The starting design is a nanobody that sits against a patch of helices and loops on a nucleotidyltransferase family protein from a Caldilineaceae bacterium. All structures and binding effects described here are computed, not measured, and may be mistaken.

Target sequence: MIQENAFAAVLDALNALEIPYMIVGSYASNYWGRPRMTHDADLVVELNASQATDPAQRLADEFHAPDFVIQEAAERGNHFNAIHLDTSFKIDFWLRKQTDYEEICFSRRVLGTMFERKVWLTSAEDIILSKLLWYKMSPVLDRQLQWDCLVDDGVNTTVVNKPKLLERIG

Starting nanobody: QVQLVESGGGLVQAGGSLRLSCAASGFTFSSRLMYWYRQAPGKEREWVAAINKSGSKAEYADSVKGRFTISRDNAKNTVYLQMNSLKPEDTAVYYCYVYLPGSYWGQGTQVTVSA

Computed backbone of the complex, before any changes:
Amino acid sequence: MIQENAFAAVLDALNALEIPYMIVGSYASNYWGRPRMTHDADLVVELNASQATDPAQRLADEFHAPDFVIQEAAERGNHFNAIHLDTSFKIDFWLRKQTDYEEICFSRRVLGTMFERKVWLTSAEDIILSKLLWYKMSPVLDRQLQWDCLVDDGVNTTVVNKPKLLERIG
Amino acid sequence: QVQLVESGGGLVQAGGSLRLSCAASGFTFSSRLMYWYRQAPGKEREWVAAINKSGSKAEYADSVKGRFTISRDNAKNTVYLQMNSLKPEDTAVYYCYVYLPGSYWGQGTQVTVSA
């Protein structure tokens, strides 16, 4: 609950500054699937080095995330973290890479509700796609078989748009 | 005028200890997070440690966890870095840092760890 307040404060800052982002990783998987305990939050963000100061200033009272750290990450296309010192809660920010895959996934982000707020999340279909890519699945045997594997991994299939997912797999 | 003045650096053998101090003035010290950074020759400045407003919680870079301890005394407007089990890789200029609107750095104190 205190960690959720820390994450919510970051999301409020990104929303207020209109910095494009999406929640990925464990929090996104929990949103679309069966909740599990998680220690860290992950965001993909779109910001350039000149945009570093405003989020740093908004977070400075409680988070370790100074503007030059954000600026350096943006210049290198890398990542940085913001650590909420009072709770040790860590939020990893991944700068969106300029690959076709990541641009398309970012464009497919969806609005959802988390912590009683409107927030941007990766789609349930793109979570499944990223898990398939991570598992390095062998030659496609049957899309139903791939679907059944993801259900066993705890993805809530009732919220997944199967036609969209099949299109994305190609 | 914001001022951060580090002291306590020096030459020490590997395995030894040093305690750095940073005297702060020109802002409400107890209302701000405080930080230590360091910069080795030819390298970029890197984060070492951070401490919350009260001094009750701290975070560390992986390279120093278990060896370094940050602390603060809000009555003296001073932040400290206790460095134990020093290694030659810890050789650097150590900087006290605060983020107000804008970044403020001390002048730094040299720590040299000989083999």
């Amino acid at each position: 609950m205190i960690q959720e307040n820390a994450f919510a404060a970051v999301l409020d800052a990104l929303n207020a500054l209109e910095i494009p982002y999406m929640i990925v990783g464990s929090y996104a998987s929990n949103y679309w699937g069966r909740p599990r305990m998680t220690h860290d939050a992950d965001l993909v963000v779109e910001l350039n080095a000149s945009q570093a100061t405003d989020p740093a200033q908004r977070l400075a009272d409680e988070f370790h995330a100074p503007d030059f750290v954000i600026q350096e990450a943006a210049e290198r296309g890398n990542h940085f973290n913001a650590i909420h010192l009072d709770t040790s809660f860590k939020i990893d920010f991944w700068l969106r890479k300029q690959t076709d895959y990541e641009e398309i996934c970012f464009s497919r982000r969806v609005l959802g509700t988390m912590f009683e707020r409107k927030v941007w999340l990766t789609s349930a279909e793109d979570i499944i796609l990223s898990k398939l890519l991570w598992y390095k699945m062998s030659p496609v045997l049957d899309r139903q078989l791939q679907w059944d594997c993801l259900v066993d991994d705890g993805v809530n299939t009732t919220v997944v748009n199967k036609p969209k997912l099949l299109e994305r797999i190609g | 005028q914001v001022q951060l003045v580090e002291s306590g650096g020096g030459l020490v053998q590997a395995g030894g200890s040093l305690r750095l101090s940073c005297a702060a003035s020109g802002f409400t010290f107890s209302s701000r997070l405080m930080y230590w950074y360091r910069q080795a020759p030819g390298k970029e400045r890197e984060w070492v440690a951070a401490i919350n407003k009260s001094g009750s919680k701290a975070e560390y870079a992986d390279s120093v966890k278990g060896r370094f301890t940050i602390s603060r005394d809000n009555a003296k407007n001073t932040v400290y870095l206790q460095m134990n089990s020093l290694k030659p890789e810890d050789t650097a200029v150590y900087y006290c840092y605060v983020y107000l609107p804008g970044s403020y750095w001390g002048q730094g104190t040299q720590v040299t760890v000989s083999a």

Numbering is sequential along each chain rather than by an antibody scheme, and residues belong to the binder unless assigned to the target. In CDR1, Leu33 lies against target Asp61, Glu62, Phe63 and Leu85, while Tyr35 meets target His64. CDR2 covers the target loop around Leu85 and Asp86. CDR3 reaches from target Ala56 to Phe68, the latter also met by the binder's framework residues Tyr37 and Trp105. Each mutant is built on and compared with the working design, the best one so far.

## Glu59→Gln/Ser103→Glu

Glu59 touches target Ile83 and Leu85 and hydrogen-bonds to target Ser88, while Ser103 hydrogen-bonds to target Asp67. With Glu59→Gln/Ser103→Glu, interaction is predicted to be strongly disfavoured. No reliable binding pose emerges. Glu103 may repel target Asp67, although the two mutations are not separated.

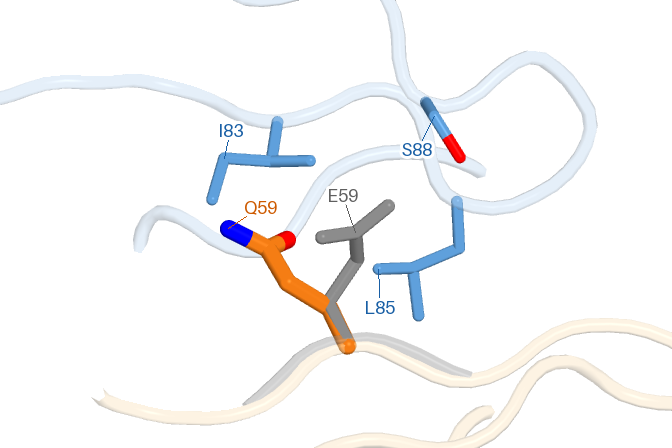
Glu59→Gln, overlaid on the earlier pose, with the old side chain gray, the new one orange and target Ile83, Leu85 and Ser88 blue. The close-ups each come from a single predicted structure, whose polar contacts are dashed; the text counts only contacts that most of the models share.

## Tyr97→Met/Tyr99→Gln

Tyr97 rests on target Pro66 and Phe68, and Tyr99 on target Ala56, Gln57, Ala60 and Asp67. The Tyr97→Met/Tyr99→Gln mutant is expected to bind more strongly and becomes the working design. Met97 keeps both partners, while Gln99 hydrogen-bonds to the backbone and side chain of target Asp67. Pro101 and Ser103 gain contact with target Gln57 and Phe68, respectively. The new hydrogen bonds plausibly help, but the credit belongs to the pair.

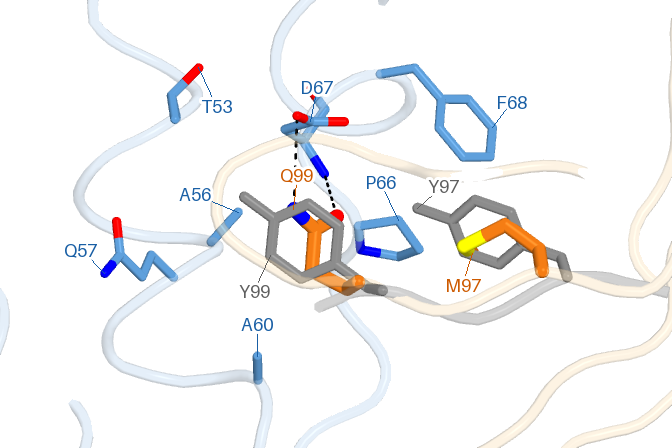
Tyr97→Met/Tyr99→Gln beside target Ala60, Pro66, Asp67 and Phe68.

## Leu33→Ile/Lys53→Phe

Leu33 contacts target residues 61–63 and Leu85, and Lys53 grazes target Asp61. If Leu33→Ile/Lys53→Phe is introduced, predicted binding weakens greatly. Local contacts persist, but Met97 loses target Phe68 and Gln99 loses a hydrogen bond to target Asp67. The contacts do not explain these distant losses.

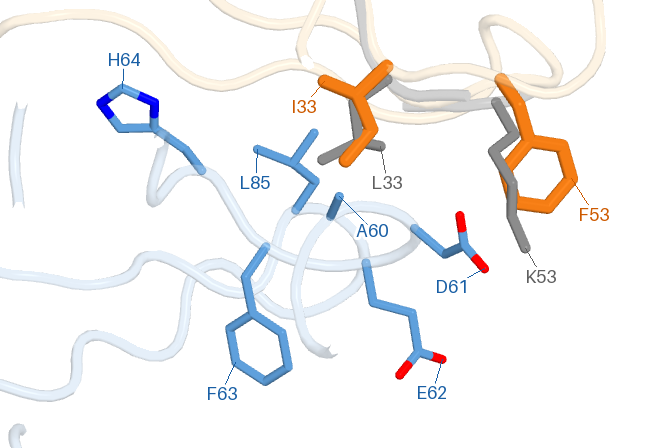
Leu33→Ile/Lys53→Phe near target Asp61, Glu62, Phe63 and Leu85.

## Pro101→Thr

Pro101, in CDR3, lies against target Gln57. The computed verdict on Pro101→Thr is improved binding, and the mutation is kept. Threonine retains that contact, and Gln99 now reaches target Ala56. Removing proline's backbone constraint may let the loop settle against the helix.

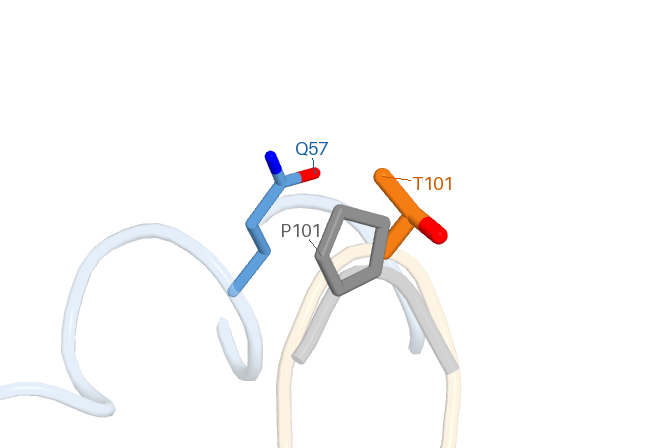
Pro101→Thr beside target Gln57.

## Glu59→Thr

In the working design, Glu59 hydrogen-bonds to target His64 and touches target Ile83 and Leu85. Under Glu59→Thr, interaction is predicted to be disfavoured. Threonine only brushes target Leu85, probably being too short to reach the other partners.

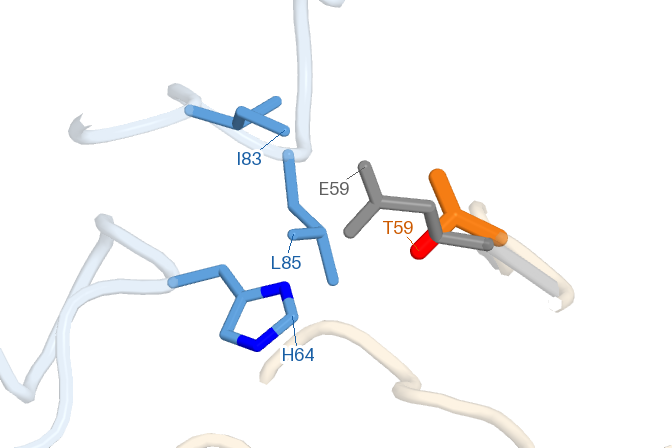
Glu59→Thr with target His64, Ile83 and Leu85.

## Leu33→Ala

Leu33 spans target residues 61–63 and Leu85. The Leu33→Ala mutant is expected to bind far less strongly. Alanine scarcely reaches target Leu85, which also loses contact with the binder's Asn52 and Glu59. A methyl group seems too small to fill this space, despite a few contacts gained elsewhere.

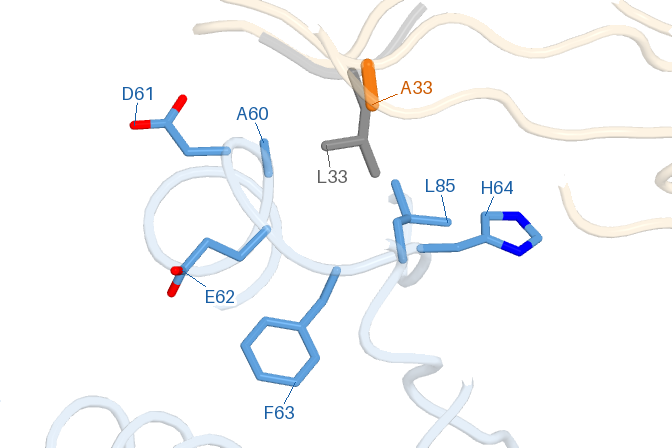
Leu33→Ala facing target Asp61, Glu62, Phe63 and Leu85.

## Glu59→Pro

Glu59 links CDR2 to target His64, Ile83 and Leu85. If Glu59→Pro is introduced, modelled binding weakens sharply. Proline keeps only target Leu85, and Met97 and Ser103 both leave target Phe68. Beyond removing a hydrogen bond, proline may distort the backbone.

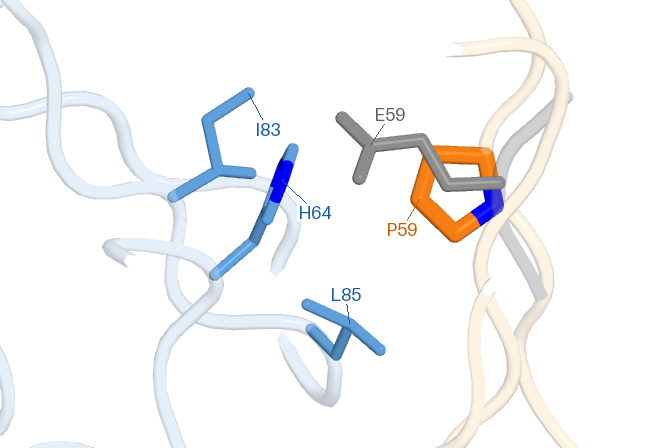
Glu59→Pro near target His64, Ile83 and Leu85.

## Glu59→Gly/Ser103→Arg

Glu59 has the same three partners, while Ser103 hydrogen-bonds to target Asp67 and touches target Phe68. The predicted verdict on Glu59→Gly/Ser103→Arg is much worse binding. The mutant cannot be placed with confidence. Glycine removes a side chain that appears useful, and arginine may be too bulky despite the nearby negative charge.

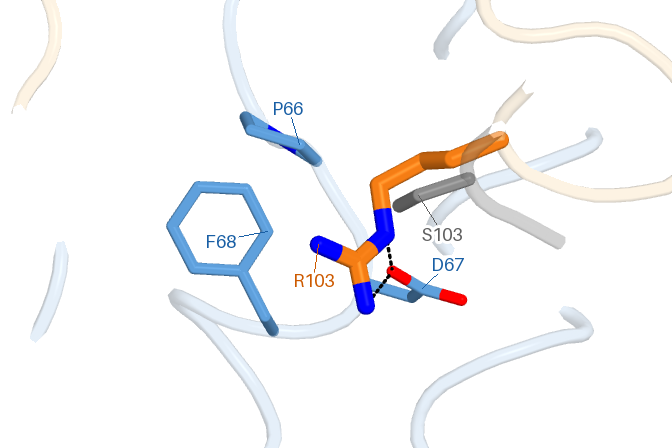
Ser103→Arg beside target Pro66, Asp67 and Phe68.

## Ser31→Lys/Gly102→Asn

Ser31 and Gly102 make only glancing contact with target Asp61 and Asp67, respectively. Under Ser31→Lys/Gly102→Asn, interaction is predicted to be essentially unaffected, and the pair is not kept. Although Thr101 gains a hydrogen bond to target Gln57, both new side chains stay peripheral, which may explain the tolerance.

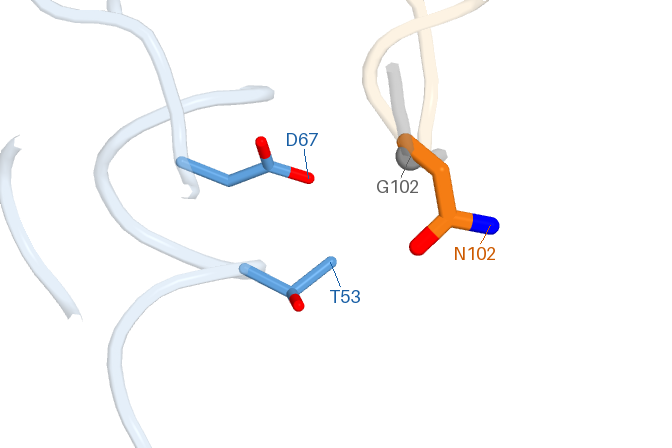
Gly102→Asn with target Thr53 and Asp67.

## Tyr35→Trp/Ser103→Tyr

Tyr35 rests on target His64, and Ser103 engages target Asp67 and Phe68. The Tyr35→Trp/Ser103→Tyr mutant is expected to bind much less strongly. No dependable complex results, perhaps because one or both larger side chains crowd the interface.

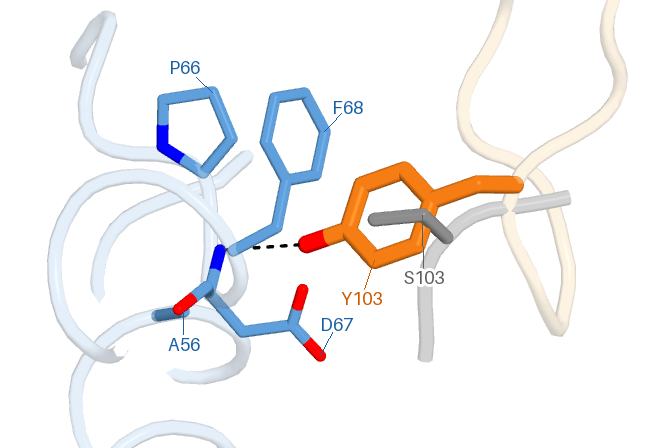
Ser103→Tyr near target Pro66, Asp67 and Phe68.

## Arg32→Glu

Arg32, in CDR1, lies against target Ala60. If Arg32→Glu is introduced, predicted binding falls steeply. Glutamate finds no stable partner, and Asn52, Met97 and Gln99 each lose a contact, although Lys53 gains a salt bridge to target Asp61. Repulsion from this acidic loop is a likely cause.

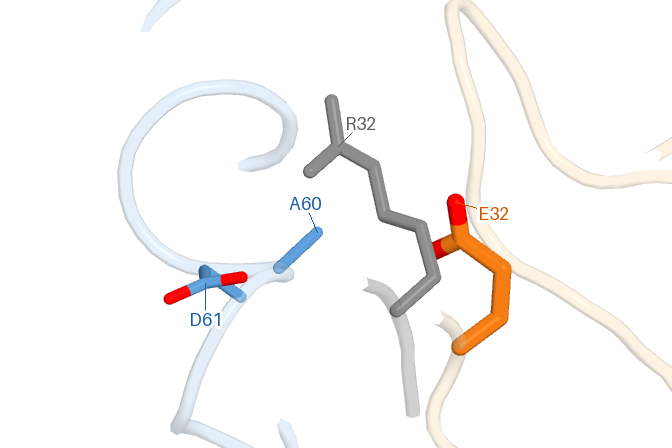
Arg32→Glu beside target Ala60 and Asp61.

## Tyr35→Asn

Tyr35 leans on target His64. The computed verdict on Tyr35→Asn is steady binding, and tyrosine stays. Asn35, Tyr37 and Trp47 all gain hydrogen bonds to target His64, while Met97 and Ser103 lose target Phe68. Polar gains seem to offset the lost packing.

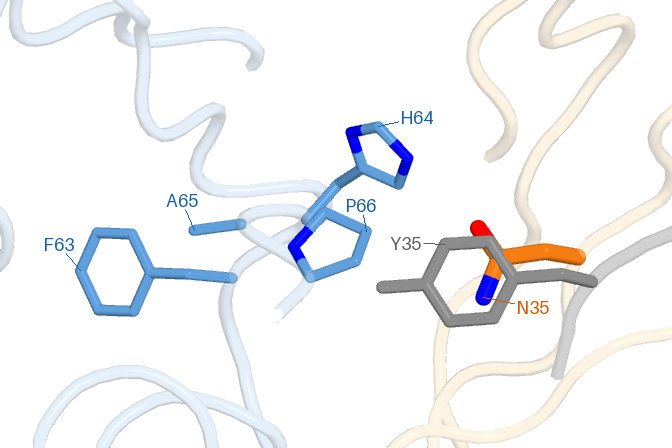
Tyr35→Asn with target Phe63, His64, Ala65 and Pro66.

## Tyr35→Arg/Asn52→Val

Tyr35 meets target His64, while Asn52 touches target Leu85 and hydrogen-bonds to target Asp86. Under Tyr35→Arg/Asn52→Val, interaction is predicted to be heavily disfavoured. The pose becomes uncertain. Valine's side chain cannot hydrogen-bond, and burying arginine may be costly, so either could be responsible.

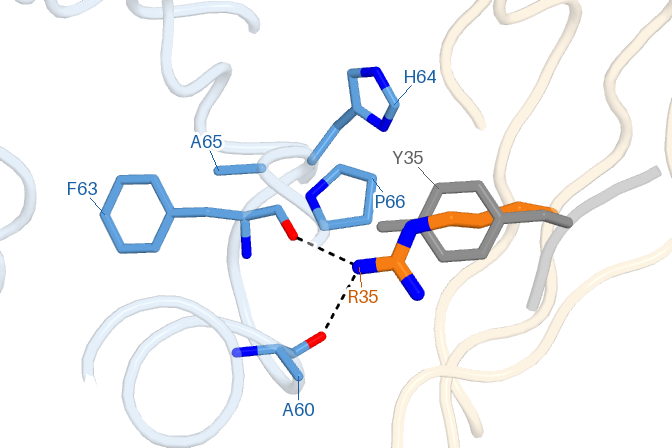
Tyr35→Arg near target Phe63, His64 and Pro66.

## Lys53→Ser/Gln99→Asp

Lys53 contacts target Asp61, while Gln99 touches target Ala56, Ala60 and Asp67, bonding to the last one's backbone. The Lys53→Ser/Gln99→Asp mutant is expected to bind far more weakly. It has no well-defined pose. Both mutations make the binder more negative, which probably suits this acidic surface poorly.

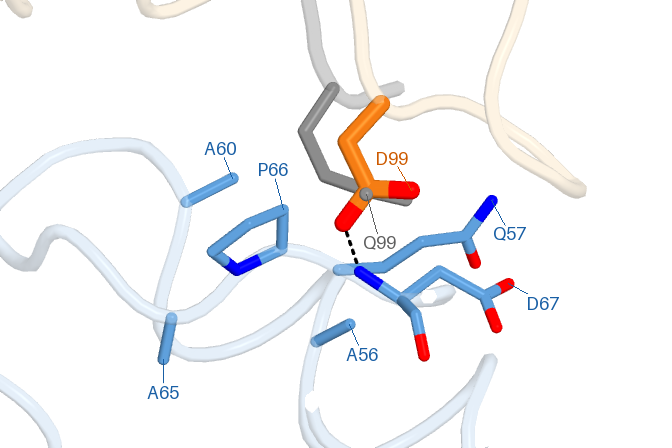
Gln99→Asp among target Ala56, Ala60 and Asp67.

## Leu33→Gln/Lys53→Ile

Leu33 sits against target residues 61–63 and Leu85, and Lys53 against target Asp61. If Leu33→Gln/Lys53→Ile is introduced, modelled binding weakens. Gln33 hydrogen-bonds to the target backbone at Ala60 and Phe63, but Ile53 makes no lasting contact, and packing elsewhere on target Phe68 and Leu85 thins. The new bonds apparently fail to compensate.

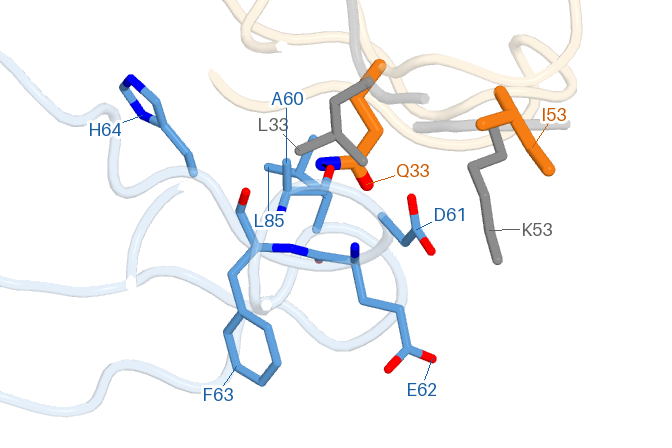
Leu33→Gln/Lys53→Ile with target Ala60, Asp61, Phe63 and Leu85.

## Ala50→Ile/Leu100→Gln

Ala50, in CDR2, scarcely reaches target Leu85, and Leu100, in CDR3, grazes target Gln57. The predicted verdict on Ala50→Ile/Leu100→Gln is improved binding, and both mutations join the working design. Ile50 nestles against target His64 and Leu85, while Gln100 remains marginal. Better hydrophobic filling is a plausible reason, though neither mutation is tested alone.

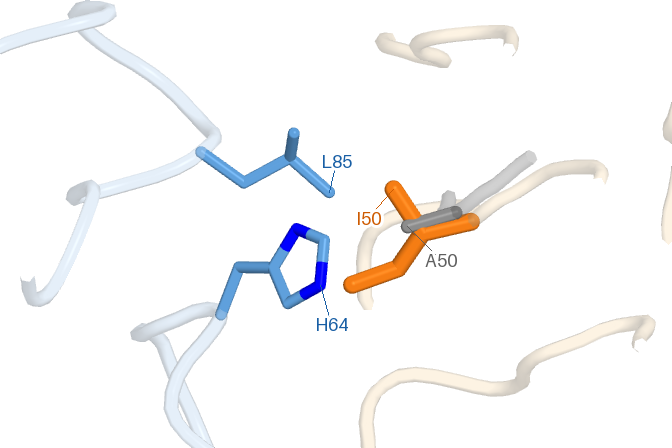
Ala50→Ile beside target His64 and Leu85.

## Leu33→Val

Leu33 retains its four packing partners and now shares a backbone hydrogen bond with target Ala60. Under Leu33→Val, interaction is predicted to be about unchanged, so leucine stays. Valine keeps that bond and its contacts with target Glu62 and Leu85. Lys53 and Met97 each lose a contact, while Tyr35 bonds to the backbone of target Ala65. Valine appears large enough in this setting.

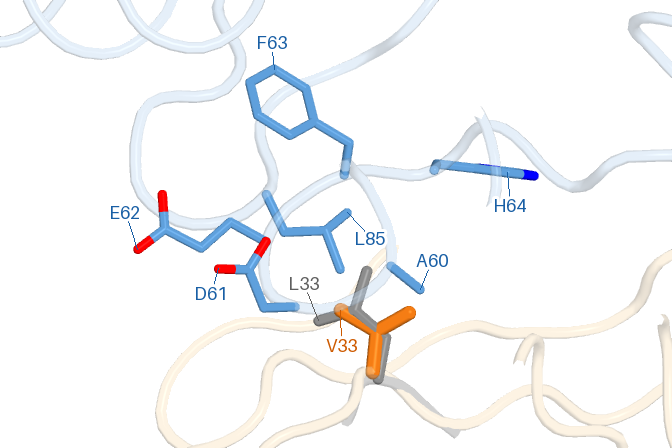
Leu33→Val near target Ala60, Glu62 and Leu85.

## Asn52→Gly/Ser103→Gly

Asn52 engages target Leu85 and Asp86, and Ser103 target Asp67 and Phe68, each hydrogen-bonding to its aspartate. The Asn52→Gly/Ser103→Gly mutant is expected to bind much less strongly. No trustworthy pose remains, plausibly because the glycines remove side-chain hydrogen bonds and loosen both loops.

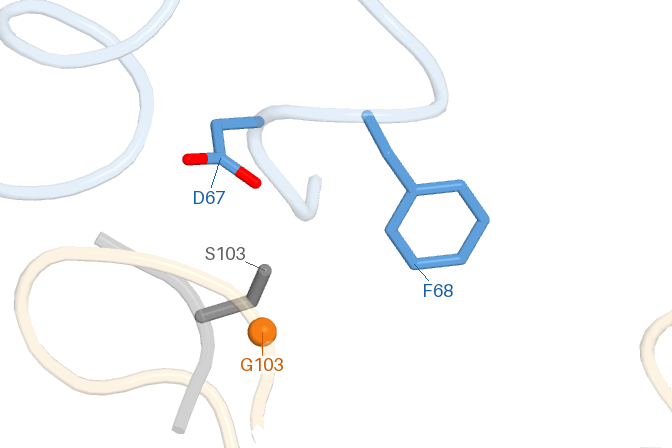
Ser103→Gly with target Asp67 and Phe68.

## The resulting design

The best design carries Ala50→Ile/Tyr97→Met/Tyr99→Gln/Leu100→Gln/Pro101→Thr. It is predicted to bind far better than the start, through a confidently modelled interface.

Final nanobody: QVQLVESGGGLVQAGGSLRLSCAASGFTFSSRLMYWYRQAPGKEREWVAIINKSGSKAEYADSVKGRFTISRDNAKNTVYLQMNSLKPEDTAVYYCMVQQTGSYWGQGTQVTVSA

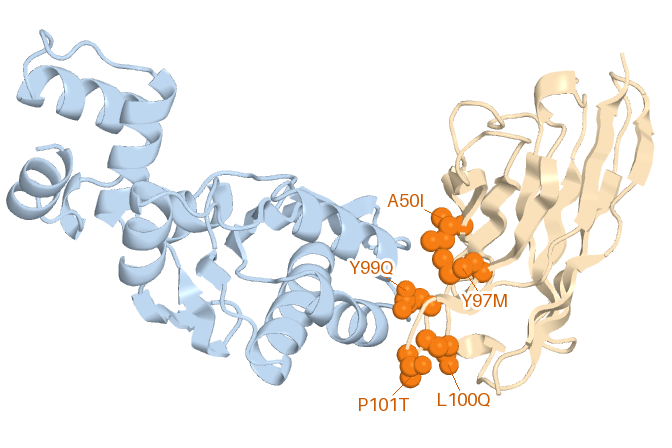
The final complex, with the target pale blue, the binder pale orange and side chains that differ from the start as orange spheres.

The predictions favour nonpolar packing on two target patches. Leu33 and Ile50 cover target Leu85, with valine tolerated at position 33, while Met97, Tyr37 and Trp105 gather around target Phe68. Between them, target His64 accepts either tyrosine packing or an asparagine hydrogen bond from binder position 35.

They also favour small or mid-sized neutral hydrogen-bond donors opposite the target's aspartates: Asn52 for target Asp86, and Gln99 and Ser103 for target Asp67. Binder position 59 does best with the long, polar glutamate, position 101 prefers threonine to proline, and position 32 prefers arginine to glutamate.

The single changes they most clearly disfavour are alanine at position 33, threonine or proline at 59, and negative charge at 32. Paired mutants suggest, less certainly, avoiding acidic residues near target Asp67, extra bulk at binder positions 35 and 103, and the loss of Asn52, Lys53 or Ser103.